User: The target is the biotin carboxyl carrier protein of acetyl-CoA carboxylase from Acetobacteraceae.

Target sequence: MKGPAPSGPIDMEQLTALMSCMQQLGVRLLDYTAPDGTHLVLRAPEPSQSGQLALSEGAAAAPLPAPDAAPSSQLLASMHGVFYIAPSPGEDPYVQPGDVVEEGQPIGVLEAMKTLTRLEADYRCRILSILVKDATPVEPGMPLFSVEKLDD

Starting nanobody, numbered sequentially along the chain: QVQLQESGGGLVQAGGSLRLSCAASGGTSSIVMMAWFRQAPGKAREFAAGIILVSGTTDYEDSVKGRFTISRDNAKNTMYLQMNSLKPEDTAVYYCAAAGPGIHLSIDDEESYDYWGKGTQVTVSS

This is the structural model for those sequences.
Amino acid sequence: MKGPAPSGPIDMEQLTALMSCMQQLGVRLLDYTAPDGTHLVLRAPEPSQSGQLALSEGAAAAPLPAPDAAPSSQLLASMHGVFYIAPSPGEDPYVQPGDVVEEGQPIGVLEAMKTLTRLEADYRCRILSILVKDATPVEPGMPLFSVEKLDD
Amino acid sequence: QVQLQESGGGLVQAGGSLRLSCAASGGTSSIVMMAWFRQAPGKAREFAAGIILVSGTTDYEDSVKGRFTISRDNAKNTMYLQMNSLKPEDTAVYYCAAAGPGIHLSIDDEESYDYWGKGTQVTVSS
Repeated sequence: MKGPAPSGPIDMEQLTALMSCMQQLGVRLLDYTAPDGTHLVLRAPEPSQSGQLALSEGAAAAPLPAPDAAPSSQLLASMHGVFYIAPSPGEDPYVQPGDVVEEGQPIGVLEAMKTLTRLEADYRCRILSILVKDATPVEPGMPLFSVEKLDD
Repeated sequence: QVQLQESGGGLVQAGGSLRLSCAASGGTSSIVMMAWFRQAPGKAREFAAGIILVSGTTDYEDSVKGRFTISRDNAKNTMYLQMNSLKPEDTAVYYCAAAGPGIHLSIDDEESYDYWGKGTQVTVSS
């Protein structure tokens, strides 16, 4: 409880000290951070940060954990609108999970204010899943597809 | 290549009704929007009604709202324009238009449409 006596305005050094203290406590008290260790501070190196209790995970016979470490990227909505996966009713979807698409390939459409805007893949990738149902309102930055970026 | 064929035009008395049809053929799976435009004698061609196929969203020019209804039969690749309560000022050549895939398309913008029919004459007598 009893914080520093605020006998006057708090200066930047006092704020910095408080932030440092909270940071230390959060790190130690949040054992939720994977101890992959980073040393004592599991949040230190990025490779250990994503919940890698997992130094013990290595071996081929190891259990297959939940896919929390799967490398994936997302293709995002570029504007507000309603997302559609097919060009018209009764037609095949632009893409399905498992498909490989090329940069610029149509992957859906957005309808807004009596306009249609074509969505295109930003890079060559494999579609892992479609994160949004057909006919769903979306906004800029909302994830639409989980993908695996493919090198070429 | 998409081809569009209009039918159903003709002569009708003021207050009457007509139904225009636009049959689409060739490459039609790529069509994303369709519309009717009209051109009265001595005037520029103007938007009358349009439909976005994936959603069924429609739009109408103000002077035809409530009198014209656009619809589409997906099974026959045919678009219709039901025109009721016709007036002499509705006299025009009516054109069917269709848009293929494009980066940004607006339902009432003539430049959004890639394919055009030859038109069908509608004449409304007073």

Reply: All structures and effects on binding here are a model's predictions, plausible perhaps, but not measured.

User: S106, in the binder's CDR3, only grazes target K114 and T115. Is binding increased, decreased or unchanged by S106R?

Reply: Essentially unchanged, in the prediction. The arginine rests against target T115 but finds no charged partner, which may be why it adds little. The starting design remains the parent, the best design so far.

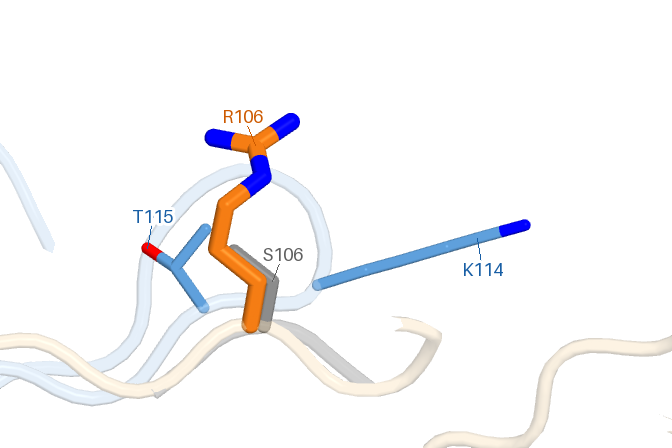
S106R beside target K114 and T115, with the old side chain gray, the new one orange and target residues blue. Here and below, any dashes link polar atoms that lie close in one sampled model; a bond that most other predictions lack is treated as absent in the text.

User: Binder L53 in CDR2 brushes target S88 and P89, while L105 in CDR3 pairs its backbone with that of target L116. Does L53D/L105D make the binder stickier?

Reply: No, it is predicted to be less sticky, so the parent stays. D53 meets target S88, D105 keeps the backbone pairing, and binder S106 gains a hydrogen bond to target T115. Placing a carboxylate near the target's nonpolar L116 may be costly, though either substitution could be responsible.

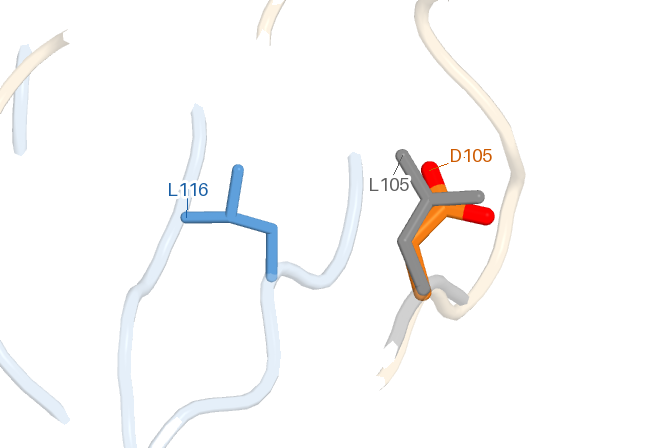
L105D with target L116.

User: In CDR2, S55 lies against target Y84 and hydrogen-bonds to target E111, and D59 forms a salt bridge with target K114. Is S55G/D59W a tighter or looser binder than the parent?

Reply: Tighter, as modelled, and it becomes the parent. G55 gives up most of the serine's contact. W59 lies against target M113 and K114 and hydrogen-bonds to the M113 backbone. Target K114 loses contact with binder I52 but finds a new salt bridge with binder D108. The indole plausibly adds buried surface while the lysine stays paired, although the substitutions are not tested separately.

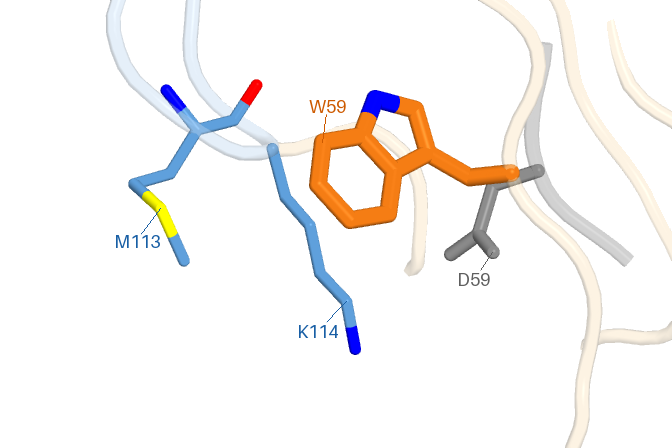
D59W with target M113 and K114.

User: Binder I52 in CDR2 touches target E111 and L116, whereas P101 in CDR3 has no lasting contact. How does I52F/P101L change binding?

Reply: It boosts predicted binding, and both substitutions carry forward. F52 spans target E111, K114, T115 and L116, while L101 reaches a patch formed by target Y94, V109 and R118. The added nonpolar packing, at either site or both, seems to outweigh losing the W59 hydrogen bond and the contact of binder V54 with target S88.

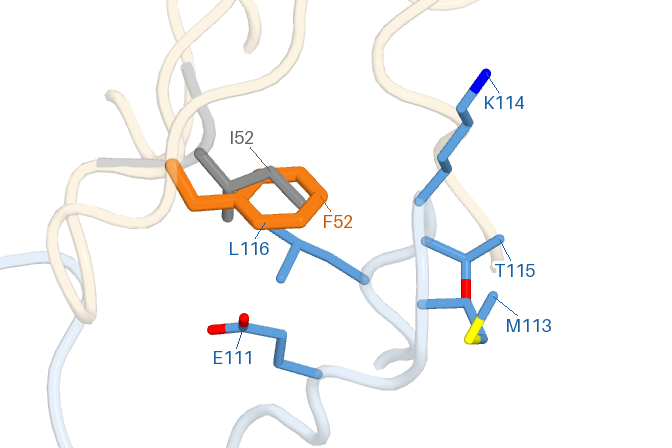
I52F with target E111 and M113 through L116.

User: F52 now covers that stretch, and G102 in CDR3 just skims target R118. Would binding suffer with F52K/G102D?

Reply: Yes, it is expected to suffer badly, so the parent stands. K52 forms a salt bridge with target E111 and a hydrogen bond to the target's M113 backbone, but loses the ring's packing against K114 and T115. D102 still hardly reaches target R118. The polar gains probably cannot repay the lost packing and the cost of partly burying charge, though the aspartate may contribute too.

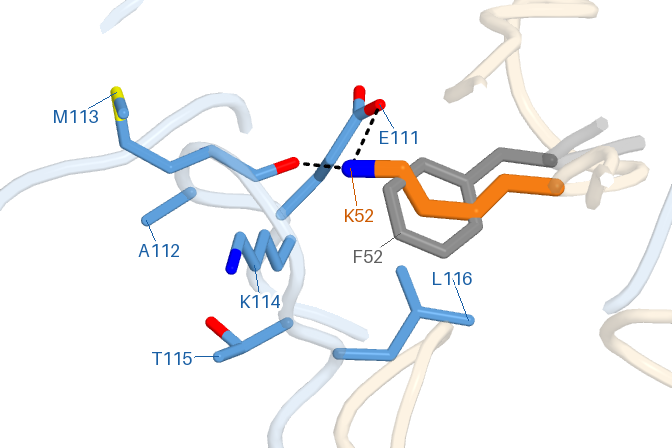
F52K with target E111 through L116.

User: I31 in CDR1 lightly touches target P87 and S88, as binder G55 does target Y84 and E111. Give me a call on I31W/G55R: keep, cut or indifferent?

Reply: Indifferent; computed binding is flat and the parent is retained. W31 stays at the fringe. R55 packs against and hydrogen-bonds to target Y84 and forms a salt bridge with target E111, while binder V54 loses target P87. The cost of immobilizing and desolvating arginine may cancel its gains.

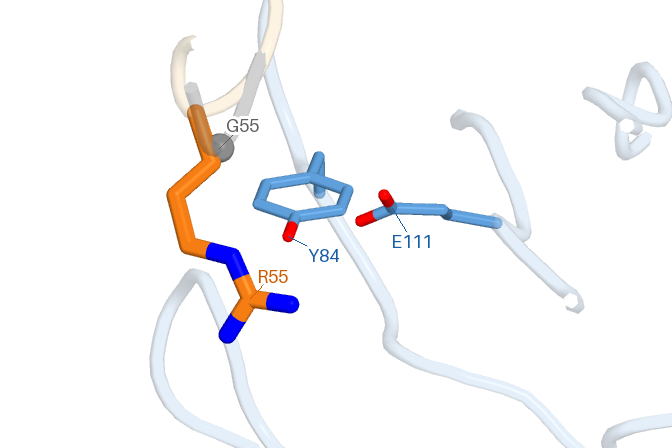
G55R with target Y84 and E111.

User: V54 in CDR2 sits against target Y84 and P87, and D108 in CDR3 pairs with target K114. How would you classify the effect of V54F/D108E on binding?

Reply: Predicted binding is about unchanged, so neither is adopted. F54 extends to target S88, P89, V109 and L116, E108 keeps the salt bridge, and W59 regains its hydrogen bond. However, binder V32 trades target P87 for S88, M33 loses target L116, and L101 loses target Y94. The variant appears to redistribute contact without a net benefit.

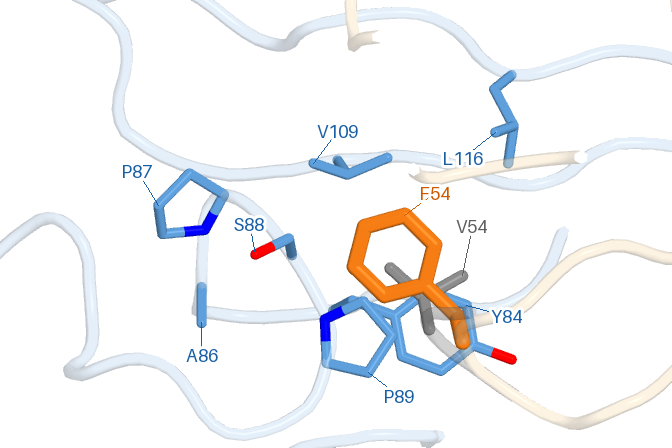
V54F with target Y84, A86 through P89, V109 and L116.

User: Does F52N alone, replacing the ring that covers target E111 and K114 through L116, make the binder stickier?

Reply: No, less sticky by prediction, and F52 stays. Asparagine hydrogen-bonds to target E111 and still touches L116, but no longer covers K114 or T115. This single substitution suggests that broad nonpolar contact is worth more here than a hydrogen bond.

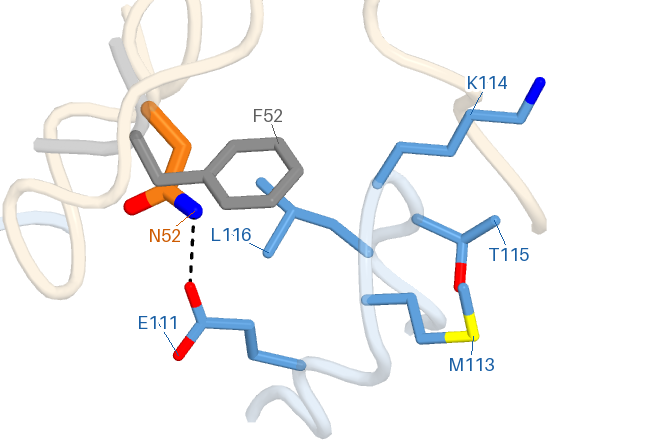
F52N with target E111 and M113 through L116.

User: V54A trims the valine resting on target Y84 and P87. Is that variant tighter or looser than the parent?

Reply: It is modelled as tighter and becomes the new parent. A54 keeps only target Y84, but binder L53 settles against target S88 and W59 recovers its hydrogen bond to the target's M113 backbone. Removing a beta-branched side chain may help CDR2 seat itself. Size alone seems an incomplete explanation, since phenylalanine is tolerated alongside D108E.

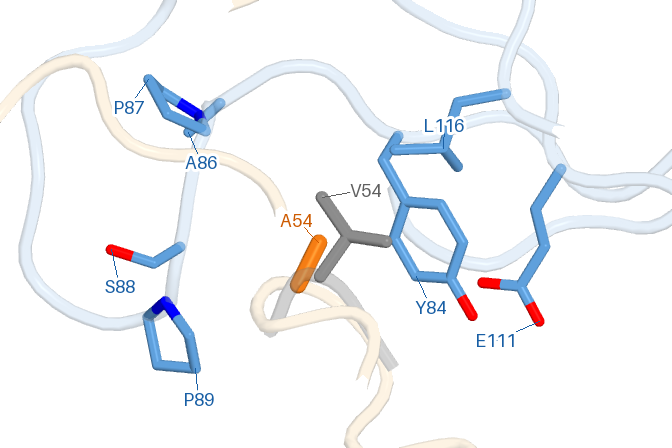
V54A with target Y84, A86 through P89, E111 and L116.

User: Binder F52 lies across target E111 and K114 through L116, and binder L101 against target Y94, V109 and R118. Briefly, what does F52Y/L101V do to binding?

Reply: It erodes predicted binding and is dropped. Y52 hydrogen-bonds to the target backbone from M113 to T115 but packs less broadly, and V101 scarcely reaches target R118. New hydrogen bonds form from the binder backbone at G55 and G100, while those from T57 and W59 disappear. Valine is probably too short for the leucine's patch, though tyrosine may share the blame.

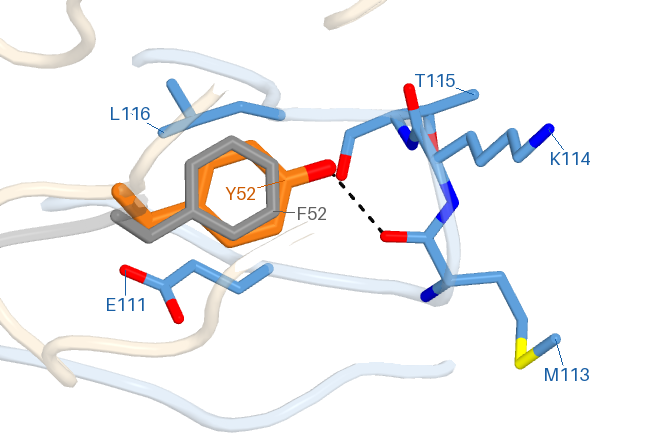
F52Y with target E111 and M113 through L116.

User: S29 in CDR1 makes only glancing contact with target P87 and E91. If S29G were made, would binding suffer?

Reply: No, it is expected to hold steady, leaving the parent as it is. Glycine grazes the same residues, so this peripheral side chain seems to contribute little.

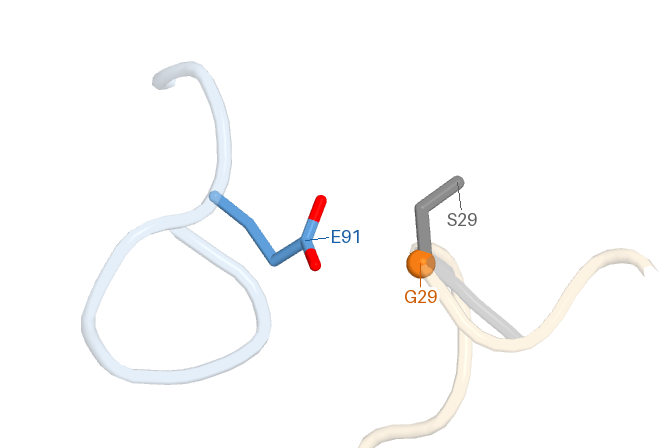
S29G with target E91.

User: Binder G55 hardly touches target Y84, and binder L105 shares a backbone hydrogen bond with target L116. Keep, cut or indifferent on G55R/L105V?

Reply: Cut; computed binding worsens. R55 again engages target Y84 and E111, and V105 keeps the backbone bond while packing against target L116. Yet L53 loses target S88 and W59 loses its hydrogen bond, the very contacts that come with V54A. Arginine may unsettle CDR2 in this parent, but its effect cannot be separated from the valine's.

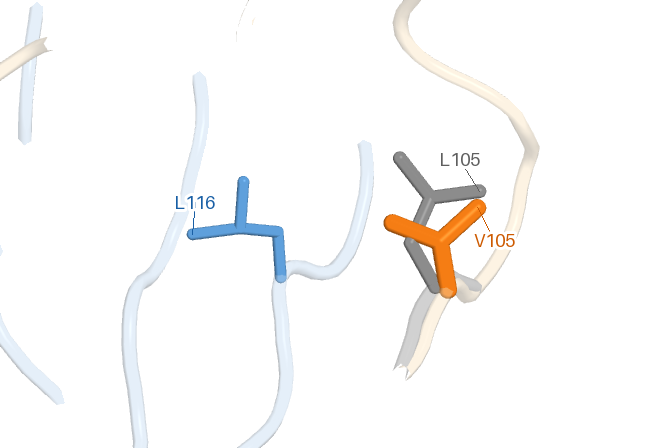
L105V with target L116.

User: F52Y/A54K alters the ring over target E111 and K114 through L116, along with the alanine against target Y84. Is binding increased, decreased or unchanged?

Reply: Greatly decreased, in the prediction, so the parent stays. Y52 again bonds to the target backbone, while K54 lies along target Y84, S88 and P89 and forms a salt bridge with target D134. These contacts do not explain so large a drop. Stripping water from both polar groups is one possible cost.

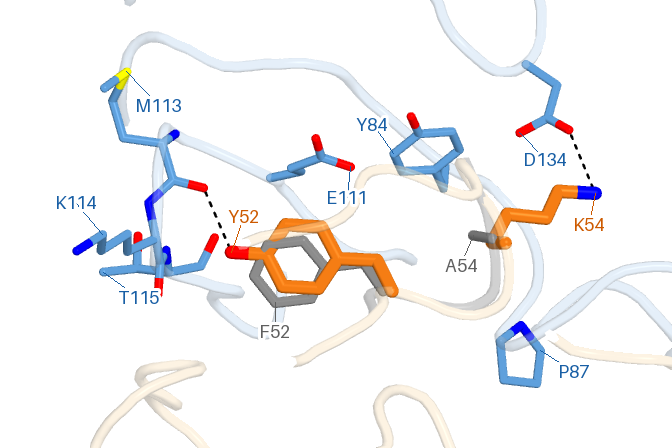
F52Y/A54K with target Y84, P87, E111, M113 through T115 and D134.

User: M33 in CDR1 leans on target L116, and binder A54 on target Y84. Does M33Y/A54T make the binder stickier?

Reply: No, it is modelled as far less sticky and is not kept. Both contacts survive and T54 adds a hydrogen bond to target E111, although binder L53 loses target S88. That hardly accounts for the size of the loss. Restored beta-branching at 54 or crowding by Y33 could be involved.

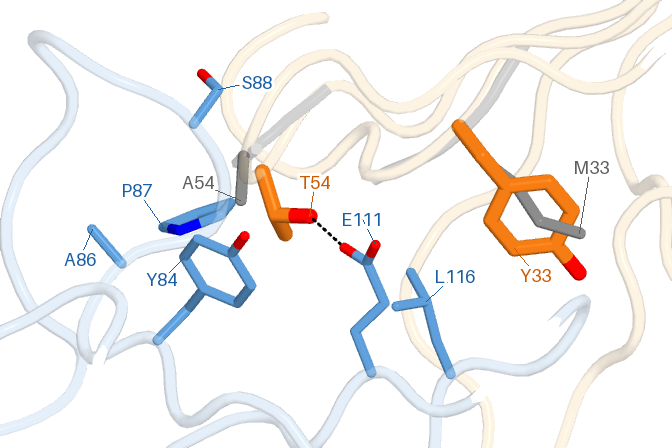
M33Y/A54T, with the old binder laid onto the new pose, near target Y84, A86 through S88, E111 and L116.

User: I107 in CDR3 holds target K114 through packing and a backbone hydrogen bond. Relative to the parent, is I107Y tighter or looser?

Reply: Looser, by prediction, so I107 remains. Tyrosine preserves those contacts, but binder D108 loses its salt bridge to target K114 and W59 its hydrogen bond to target M113. The larger ring probably disturbs its neighbors around the lysine.

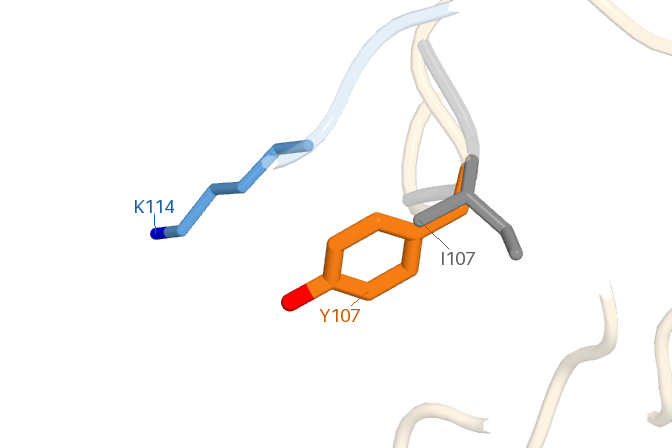
I107Y with target K114.

User: With binder F52 covering target E111 and K114 through L116, and G55 just brushing target Y84, how does F52Y/G55R change binding?

Reply: It weakens modelled binding, and the parent stands. Y52 trades packing on target T115 for hydrogen bonds to the target backbone, and R55 rests on target Y84 with no salt bridge. Every variant containing Y52 fares worse, which points toward an unfavorable hydroxyl, although none isolates it.

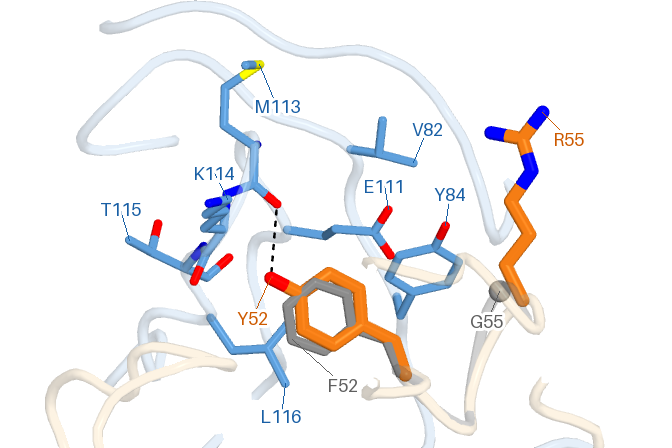
F52Y/G55R with target V82, Y84, E111 and M113 through L116.

User: F52H/L53S replaces that same phenylalanine and the leucine against target S88. Would binding suffer?

Reply: Yes, predicted binding suffers, and neither is carried forward. H52 hydrogen-bonds to target E111 and the K114 backbone but loses T115. S53 still meets target S88, while W59 loses its hydrogen bond. The result fits a preference for a nonpolar ring at 52, though the serine may also matter.

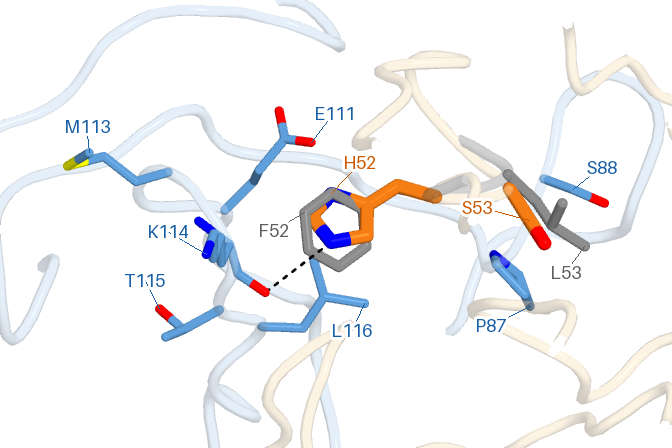
F52H/L53S with target P87, S88, E111 and M113 through L116.

User: Which design is best overall?

Reply: The I52F/V54A/S55G/D59W/P101L variant, which is predicted to bind far better than the start and has a confidently modelled interface.

Its sequence: QVQLQESGGGLVQAGGSLRLSCAASGGTSSIVMMAWFRQAPGKAREFAAGIFLAGGTTWYEDSVKGRFTISRDNAKNTMYLQMNSLKPEDTAVYYCAAAGLGIHLSIDDEESYDYWGKGTQVTVSS

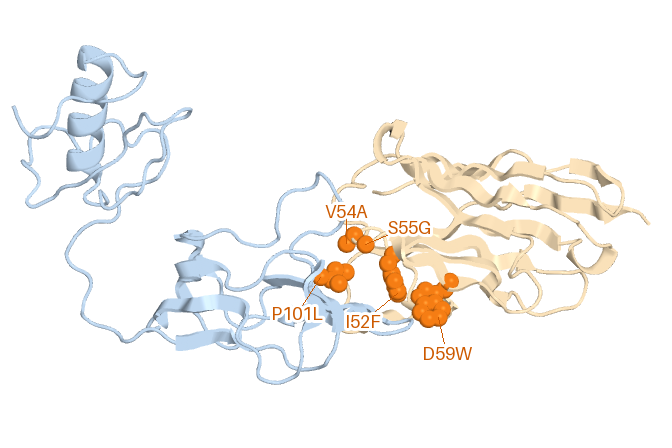
The final complex, with the target pale blue, the binder pale orange and side chains that differ from the start as orange spheres.

User: What does this target want from a binder?

Reply: The predictions favor a CDR3 that runs along the target's K114 to R118 segment, with binder I103, L105 and I107 pairing backbone to backbone and H104 hydrogen-bonding to target T117. Around that, they favor nonpolar cover: binder V32 and M33 on target L116, phenylalanine at 52, and a leucine at 101 long enough to reach target Y94, V109 and R118. Binder W59 covers target M113 and K114, D108 pairs with that lysine, and T57 hydrogen-bonds to target E111. Beside target Y84, the best design has alanine at 54 and glycine at 55. Single substitutions support F52, A54 and I107, whereas G55, W59 and L101 rest on paired changes.

The predictions argue against polar or charged residues at binder position 52 and tyrosine at 107. Less certainly, they disfavor lysine or threonine at 54, tyrosine at 33, a shorter side chain at 101, and aspartates at 53, 102 or 105. An extra hydrogen bond or salt bridge is no sure gain here, especially when it displaces existing packing.